Researcher: The target is an acyl carrier protein from Microbacteriaceae: MADRAQFLSFLEEILEAPGGSVAFESDLEELGWDSLSDLGFIAGVDERFGKTVDPERLAESETPNDLYTLVFG

The starting binder is a nanobody: QVQLQESGGGLVQAGGSLRLSCAASGRTARIHAMGWFRQAPGKEREFVAAIRIITGSTNYADSVKGRFTISRDNAKNTVYLQMNSLKPEDTAVYYCAADLTVSPDLVFKYWGQGTQVTVSS

Co-folded model of the target and the binder:
């Protein structure tokens, strides 16, 4: 189970964004999340959390909260 | 929220060439693949070609291999279908499609309106 802060830090690494710049309510599109980010997310979730991401649910995600719920919800 | 607009269709003599274009707009940053399908009157829609955006990997239906080439413009959300050595059996409405999922199997959920290609003998 991942700490919420740890999860946001992971997303910041994917985006190459400053610490504290990503919140659970943020808009992934405004953060610059793209198809390469999707690939990095799937690979990183498998590597760090040992979980498999459903690609169709990932495609529907709009916020970091959606991403967290997709993995841990 | 991806919109797809095809262009370049028309009437051409057998043996001729056409180049179709498909422009994507809206939330295009997460498109993972784009492709072309076609449907002749009274037939089921069939796969023609696809390109995966990140890798550039391409796939073709056996019926068009060596004659058709799918490509993309890296600076634009546009894919092309270069159709050479056209035959009357290539006559169909050609549809552009987009896949926004990261999956080994392509899942095309977004579609354009289609552009008519007519190949006369």
């Amino acid at each position: 189970m991942a700490d919420r802060a740890q999860f946001l830090s992971f997303l910041e690494e994917i985006l190459e964004a400053p610490g504290g710049s990503v919140a659970f309510e943020s808009d992934l599109e405004e953060l610059g999340w793209d198809s390469l980010s999707d690939l990095g997310f799937i690979a990183g979730v498998d590597e760090r959390f040992g979980k498999t991401v459903d690609p169709e649910r990932l495609a529907e995600s709009e916020t970091p909260n959606d991403l967290y719920t997709l993995v841990f919800g | 929220q991806v919109q797809l607009q095809e262009s370049g269709g028309g009437l051409v003599q057998a043996g001729g060439s056409l180049r179709l274009s498909c422009a994507a707009s809206g939330r295009t940053a997460r498109i993972h693949a784009m492709g072309w399908f076609r449907q002749a009157p009274g037939k089921e829609r069939e796969f023609v070609a696809a390109i995966r955006i990140i890798t550039g990997s391409t796939n073709y239906a056996d019926s068009v291999k060596g004659r058709f080439t799918i490509s993309r413009d890296n600076a634009k959300n546009t894919v092309y279908l270069q159709m050479n050595s056209l035959k009357p059996e290539d006559t169909a409405v050609y549809y552009c499609a987009a896949d926004l999922t990261v999956s080994p199997d392509l899942v095309f959920k977004y579609w354009g309106q289609g552009t008519q290609v007519t190949v006369s003998s």

Where do they meet?

Modeller: All structures and binding effects here are computed, not measured. Numbering runs sequentially along each chain, with no antibody scheme. The target offers acidic residues (Glu29, Asp34, Asp38, Glu56) beside nonpolar ones (Leu36, Leu39, Ile42, Pro55). The binder's CDR1 loop meets the target's Glu29 and the stretch from Trp33 to Asp38, CDR2 rests against Leu36 and Leu39, and CDR3 reaches from Leu39 to Glu56. Each mutant is compared with the template, the best design so far.

Researcher: Any binding penalty from Thr55Gly with Thr101Ile?

Modeller: None; it's a predicted bonus, and this becomes the template. Binder position 55 in CDR2 has no stable contact either way. In CDR3, Ile101 lies against the target's Pro55 and Glu56 as threonine did, and may suit the proline ring better, though the mutations share the credit. The binder's Lys109 loses its salt bridge to Glu56.

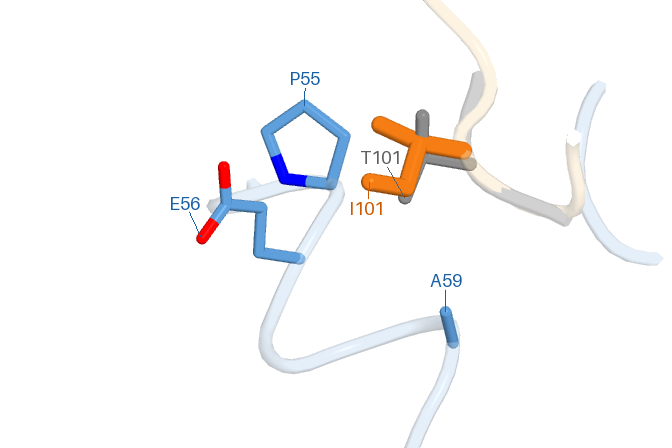
Thr101Ile near the target's Pro55, Glu56 and Ala59, with the old side chain gray, the new one orange and target residues blue. Throughout, dashed lines are the polar contacts of just the one model drawn; the discussion ignores those that don't recur across predictions.

Researcher: What happens to binding with Ile101Val and Asp105Glu?

Modeller: It's predicted to stay about the same, so the template stands. The smaller valine still reaches the target's Pro55 and Glu56, and neither acid at CDR3 position 105 engages the target consistently.

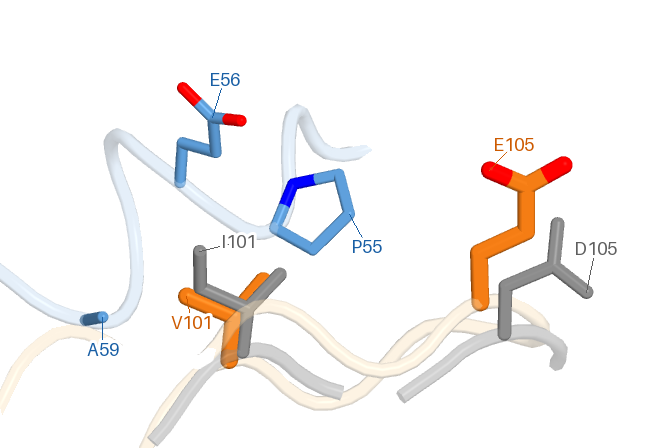
Ile101Val and Asp105Glu, with the target's Pro55, Glu56 and Ala59.

Researcher: Can I order Arg27Asn with Ile101Tyr without worrying about losing binding?

Modeller: No, predicted binding drops sharply. Arg27 in CDR1 forms salt bridges with the target's Asp27 and Glu29, whereas neutral asparagine only grazes Glu29. Tyr101 keeps the old contacts and adds the target's Ala59. The lost charge pairing is a plausible cause, but the bulky ring could also contribute.

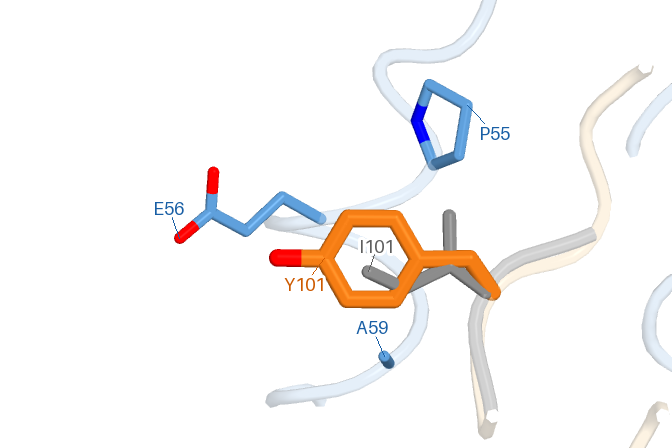
Ile101Tyr beside the target's Pro55, Glu56 and Ala59.

Researcher: Do Arg30Pro and Ile54Gly make this binder stickier?

Modeller: No, far less sticky in the prediction, with no reliable bound arrangement. Arg30 in CDR1 normally lies against the target's Trp33 and Asp34, pairs with Asp38, and hydrogen-bonds to Ser61 and the Leu58 backbone. Ile54 in CDR2 covers the target's Ser35, Leu36 and Leu39. Proline lacks the charge and glycine the side chain, so either loss could be responsible.

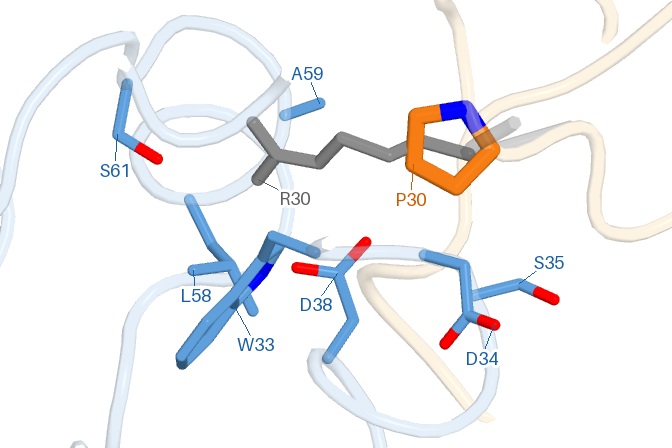
Arg30Pro laid onto the earlier pose, with the target's Trp33, Asp34, Asp38, Leu58 and Ser61.

Researcher: Any penalty from Leu100Tyr?

Modeller: None; predicted binding improves, and Tyr100 joins the template. The contacts don't explain why. Both residues at this CDR3 position merely brush the target's Ala59, while the binder's Arg27 loses the target's Asp27 and Ile54 loses Ser35.

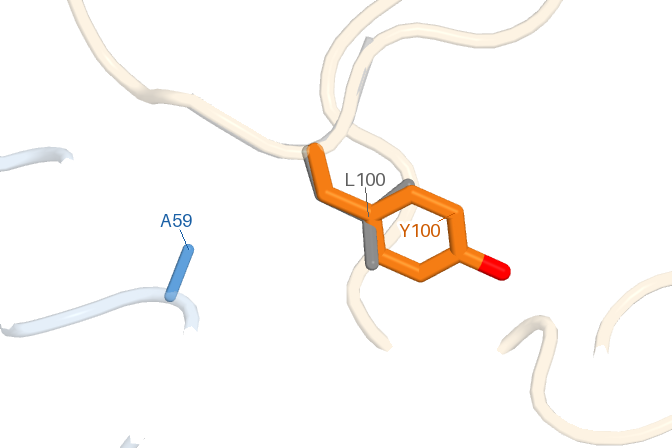
Leu100Tyr near the target's Ala59.

Researcher: What happens with Arg27Asn and Arg30Gln?

Modeller: Predicted binding falls steeply, and the complex has no dependable geometry. Amides can hydrogen-bond but cannot replace the salt bridges to the target's Glu29 and Asp38. This acidic surface probably needs positive charge from CDR1.

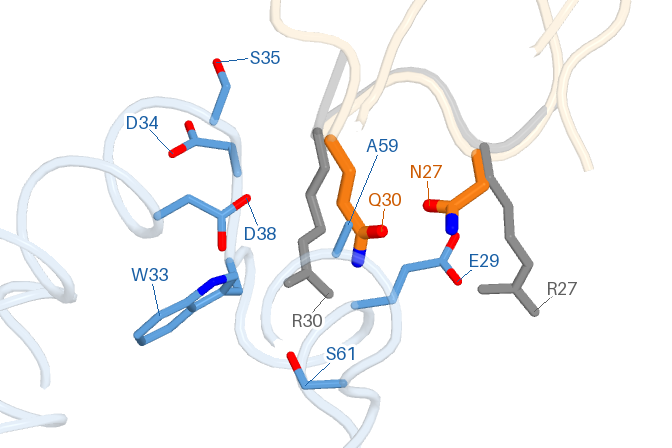
Arg30Gln and Arg27Asn laid onto the earlier pose, with target residues including Glu29, Asp34, Asp38 and Ser61.

Researcher: Can I order Tyr100Leu with Ser103Thr without losing binding?

Modeller: No, binding likely drops. In CDR3, Thr103 sits against the target's Pro55, which serine only skims, and Leu100 stays at the fringe of Ala59. Since tyrosine alone was favorable, removing it is the likelier cause.

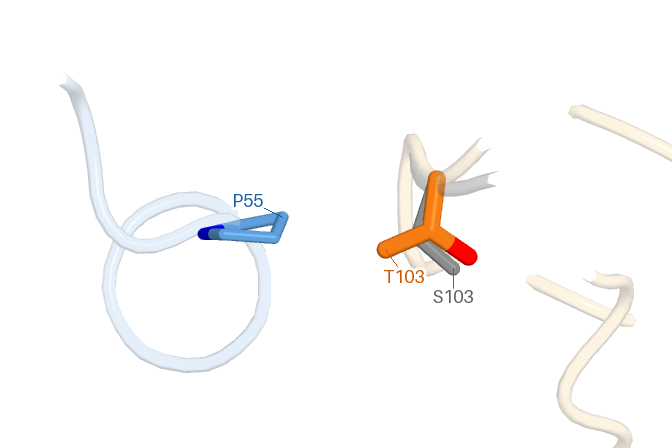
Ser103Thr beside the target's Pro55.

Researcher: Do Ile31His and Ile54Phe make it stickier?

Modeller: No, it's predicted to be much less sticky, with no trustworthy placement. Ile31 in CDR1 has only glancing contact with the target's Ser35, while Ile54 fits against Leu36 and Leu39. Phenylalanine may be the wrong shape there, or histidine may disturb CDR1.

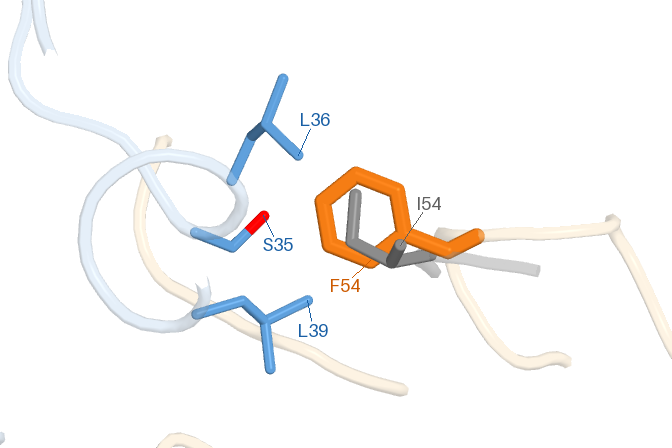
Ile54Phe with the target's Ser35, Leu36 and Leu39.

Researcher: Any penalty from Arg52Leu?

Modeller: None predicted, and no real bonus either, so Arg52 stays. Neither residue at this CDR2 position makes lasting contact. An arginine apparently does little for this acidic target unless it reaches a partner.

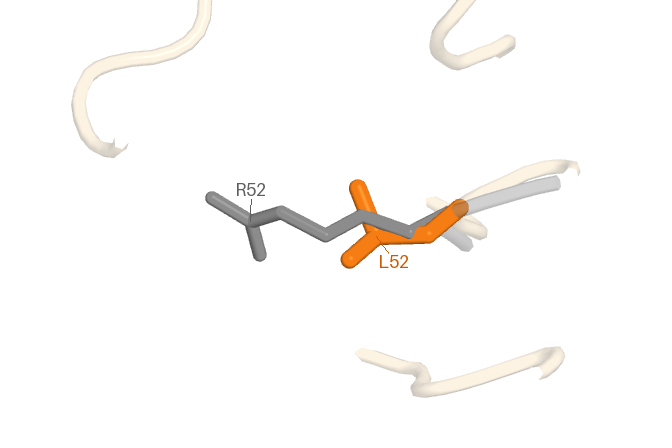
Arg52Leu, with no target residue close enough to draw.

Researcher: What happens with Ala29Asp and Ser103Thr?

Modeller: Predicted binding goes down a long way. Asp29 in CDR1 keeps alanine's contact with the target's Asp34 and its backbone hydrogen bond to Ser35. Thr103 meets the target's Pro55, and the binder's His32 gains contact with Ser35. With contacts preserved, I suspect repulsion between the new aspartate and Asp34.

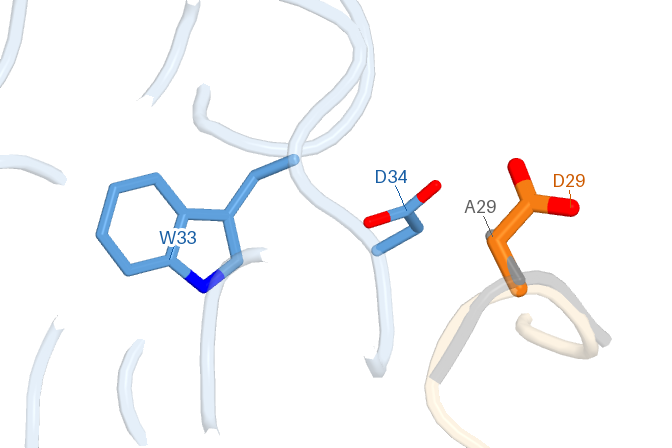
Ala29Asp next to the target's Trp33 and Asp34.

Researcher: Can I safely order Ile54Lys with Ile101Lys?

Modeller: No, expect a large loss of binding; the model finds no convincing complex. The isoleucines cover the target's Leu36 and Leu39 at one spot, and Pro55 and Glu56 at the other. Even with Glu56 nearby, putting charges against nonpolar surface is probably costly.

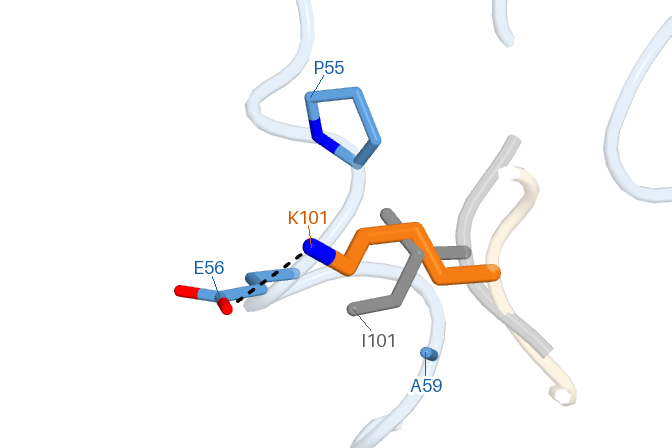
Ile101Lys with the target's Pro55, Glu56 and Ala59.

Researcher: Do Ile54Phe and Ile101Val make it stickier?

Modeller: No, less sticky by prediction. Phe54 touches the target's Ser35 and Leu36 but gives up Leu39, while Val101 retains Pro55 and Glu56. Valine seemed tolerated earlier, which points to the ring fitting poorly.

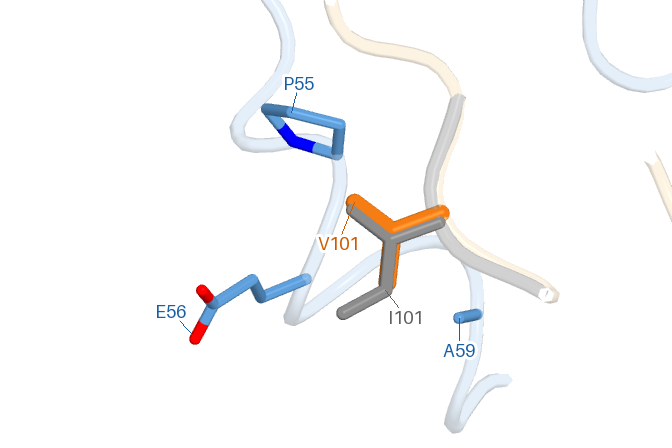
Ile101Val against the target's Pro55, Glu56 and Ala59.

Researcher: Any penalty from Lys109Tyr?

Modeller: Yes, a large predicted one. In the current template, Lys109 in CDR3 again pairs with the target's Glu56, and tyrosine finds no steady partner. The binder's His32 gains contact with Ser35 and a hydrogen bond to Asp38, without making up the loss. The charge probably matters, although that salt bridge comes and goes between designs.

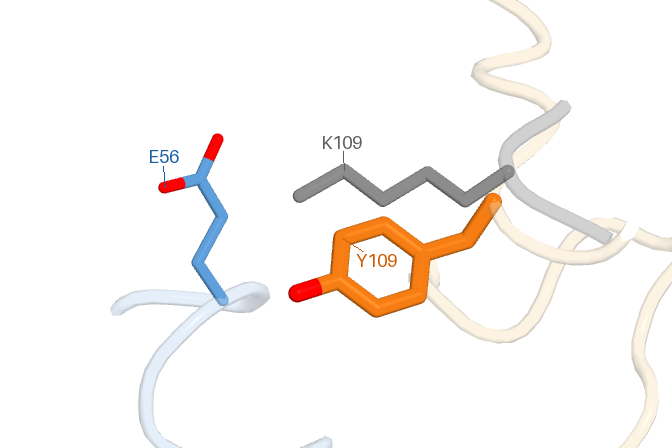
Lys109Tyr near the target's Glu56.

Researcher: What happens with Arg30Ala?

Modeller: Predicted binding falls drastically, leaving no reliable pose. Alanine cannot supply the salt bridge to the target's Asp38 or the hydrogen bonds to Leu58 and Ser61. As a lone mutation, it makes a strong case that Arg30 anchors the interface.

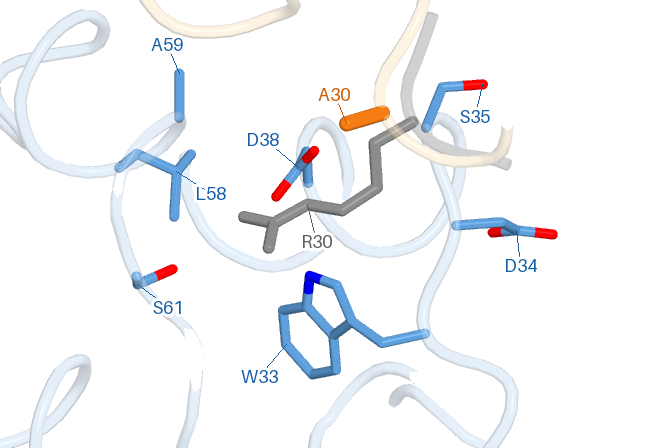
Arg30Ala laid onto the earlier pose, with the target's Trp33, Asp34, Asp38, Leu58 and Ser61.

Researcher: Can I order Ile54Lys with Val102His without losing binding?

Modeller: No, predicted binding is far weaker and the placement uncertain. Ile54 and CDR3's Val102 together cover the target's Leu36, Leu39 and Ile42. Both replacements are larger and more polar, which probably suits that greasy patch badly.

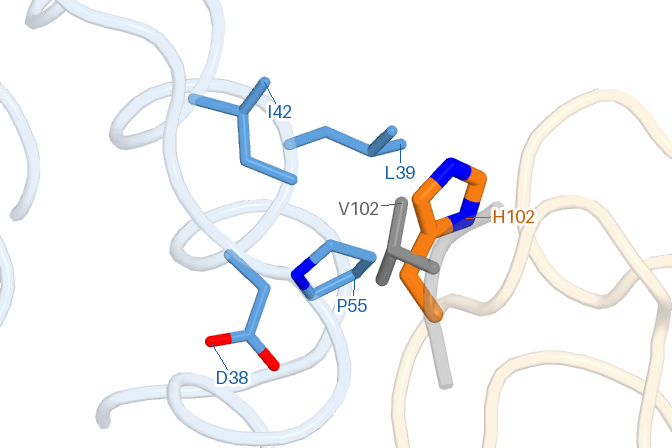
Val102His laid onto the earlier pose, with the target's Asp38, Leu39, Ile42 and Pro55.

Researcher: Do Ala29Asp and Val102Lys make it stickier?

Modeller: No, far less sticky in the model, which settles on no clear arrangement. The mutations put an acid where alanine meets the target's Asp34, and a charge where valine meets Leu39 and Ile42. Either mismatch could be to blame.

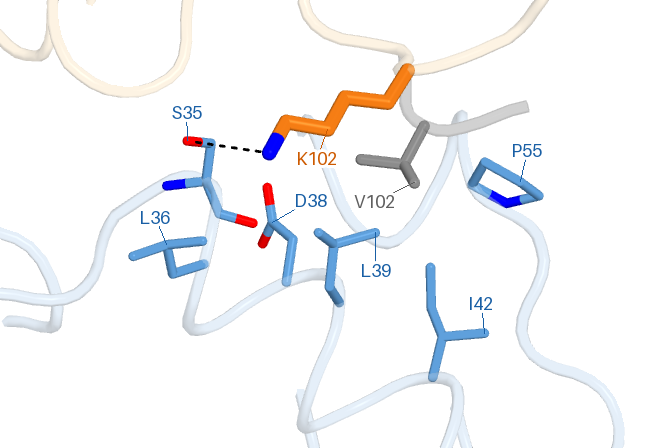
Val102Lys with target residues including Asp38, Leu39, Ile42 and Pro55.

Researcher: Any penalty from Asp99Thr with Ser103Thr?

Modeller: None; it's a predicted gain, and both enter the template. CDR3 position 99 has no consistent contact before or after, but removing an acid may help near an acidic target. Thr103's extra methyl may fit the target's Pro55 better, though neither mutation is isolated. Meanwhile the binder's Ile54 regains Ser35 and Val102 loses Leu39.

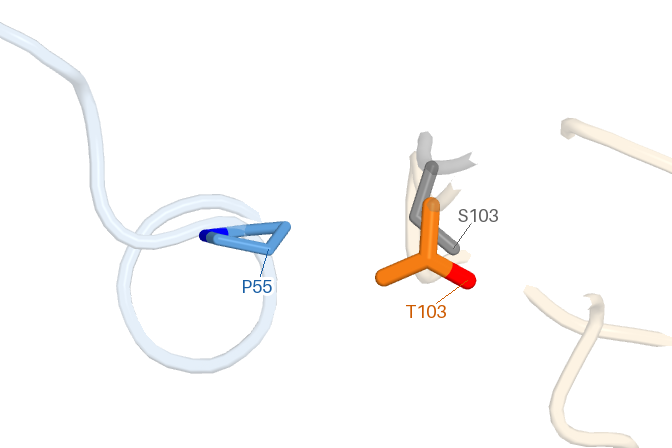
Ser103Thr against the target's Pro55.

Researcher: What happens with Gly55Thr and Tyr100Leu?

Modeller: Binding likely goes down, so the template stands. Binder position 55 still has no stable contact, and position 100 only grazes the target's Ala59. The contacts offer no explanation, but the result fits the earlier preference for Tyr100.

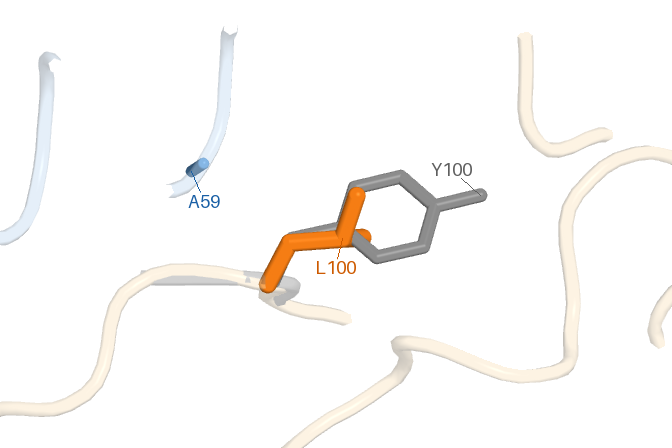
Tyr100Leu near the target's Ala59.

Researcher: Which design is best overall?

Modeller: The one carrying Thr55Gly, Asp99Thr, Leu100Tyr, Thr101Ile and Ser103Thr. It is predicted to bind far better than the start, with a confidently modelled interface. Its sequence is: QVQLQESGGGLVQAGGSLRLSCAASGRTARIHAMGWFRQAPGKEREFVAAIRIIGGSTNYADSVKGRFTISRDNAKNTVYLQMNSLKPEDTAVYYCAATYIVTPDLVFKYWGQGTQVTVSS

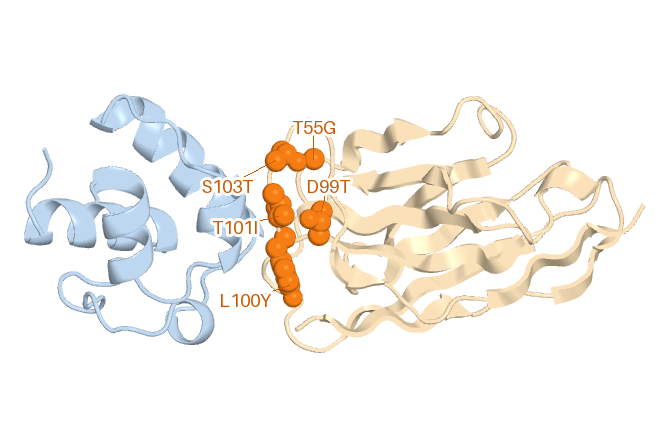
The final complex, with the target pale blue, the binder pale orange and side chains that differ from the start as orange spheres.

Researcher: So what does this target want from a binder?

Modeller: The predictions favor positive charge placed where it reaches the target's acids. Binder Arg30 at Asp38 has the clearest support, and Arg27 at Glu29 probably helps. Lys109 is worth keeping, although its salt bridge is absent from the final model. Binder position 29 suits a small, neutral residue beside the target's Asp34.

The nonpolar surface favors compact, branched side chains: binder Ile54 on Leu36 and Leu39, Val102 on Ile42, and Ile101 and Thr103 on Pro55. Tyr100 is preferred to leucine for reasons the contacts don't reveal, while Gly55 and Thr99 have support only in combination with other mutations.

They argue against removing the CDR1 arginines, placing an acid at binder position 29, or putting charges or rings at 54, 101 and 102, though most of that evidence comes from paired mutations.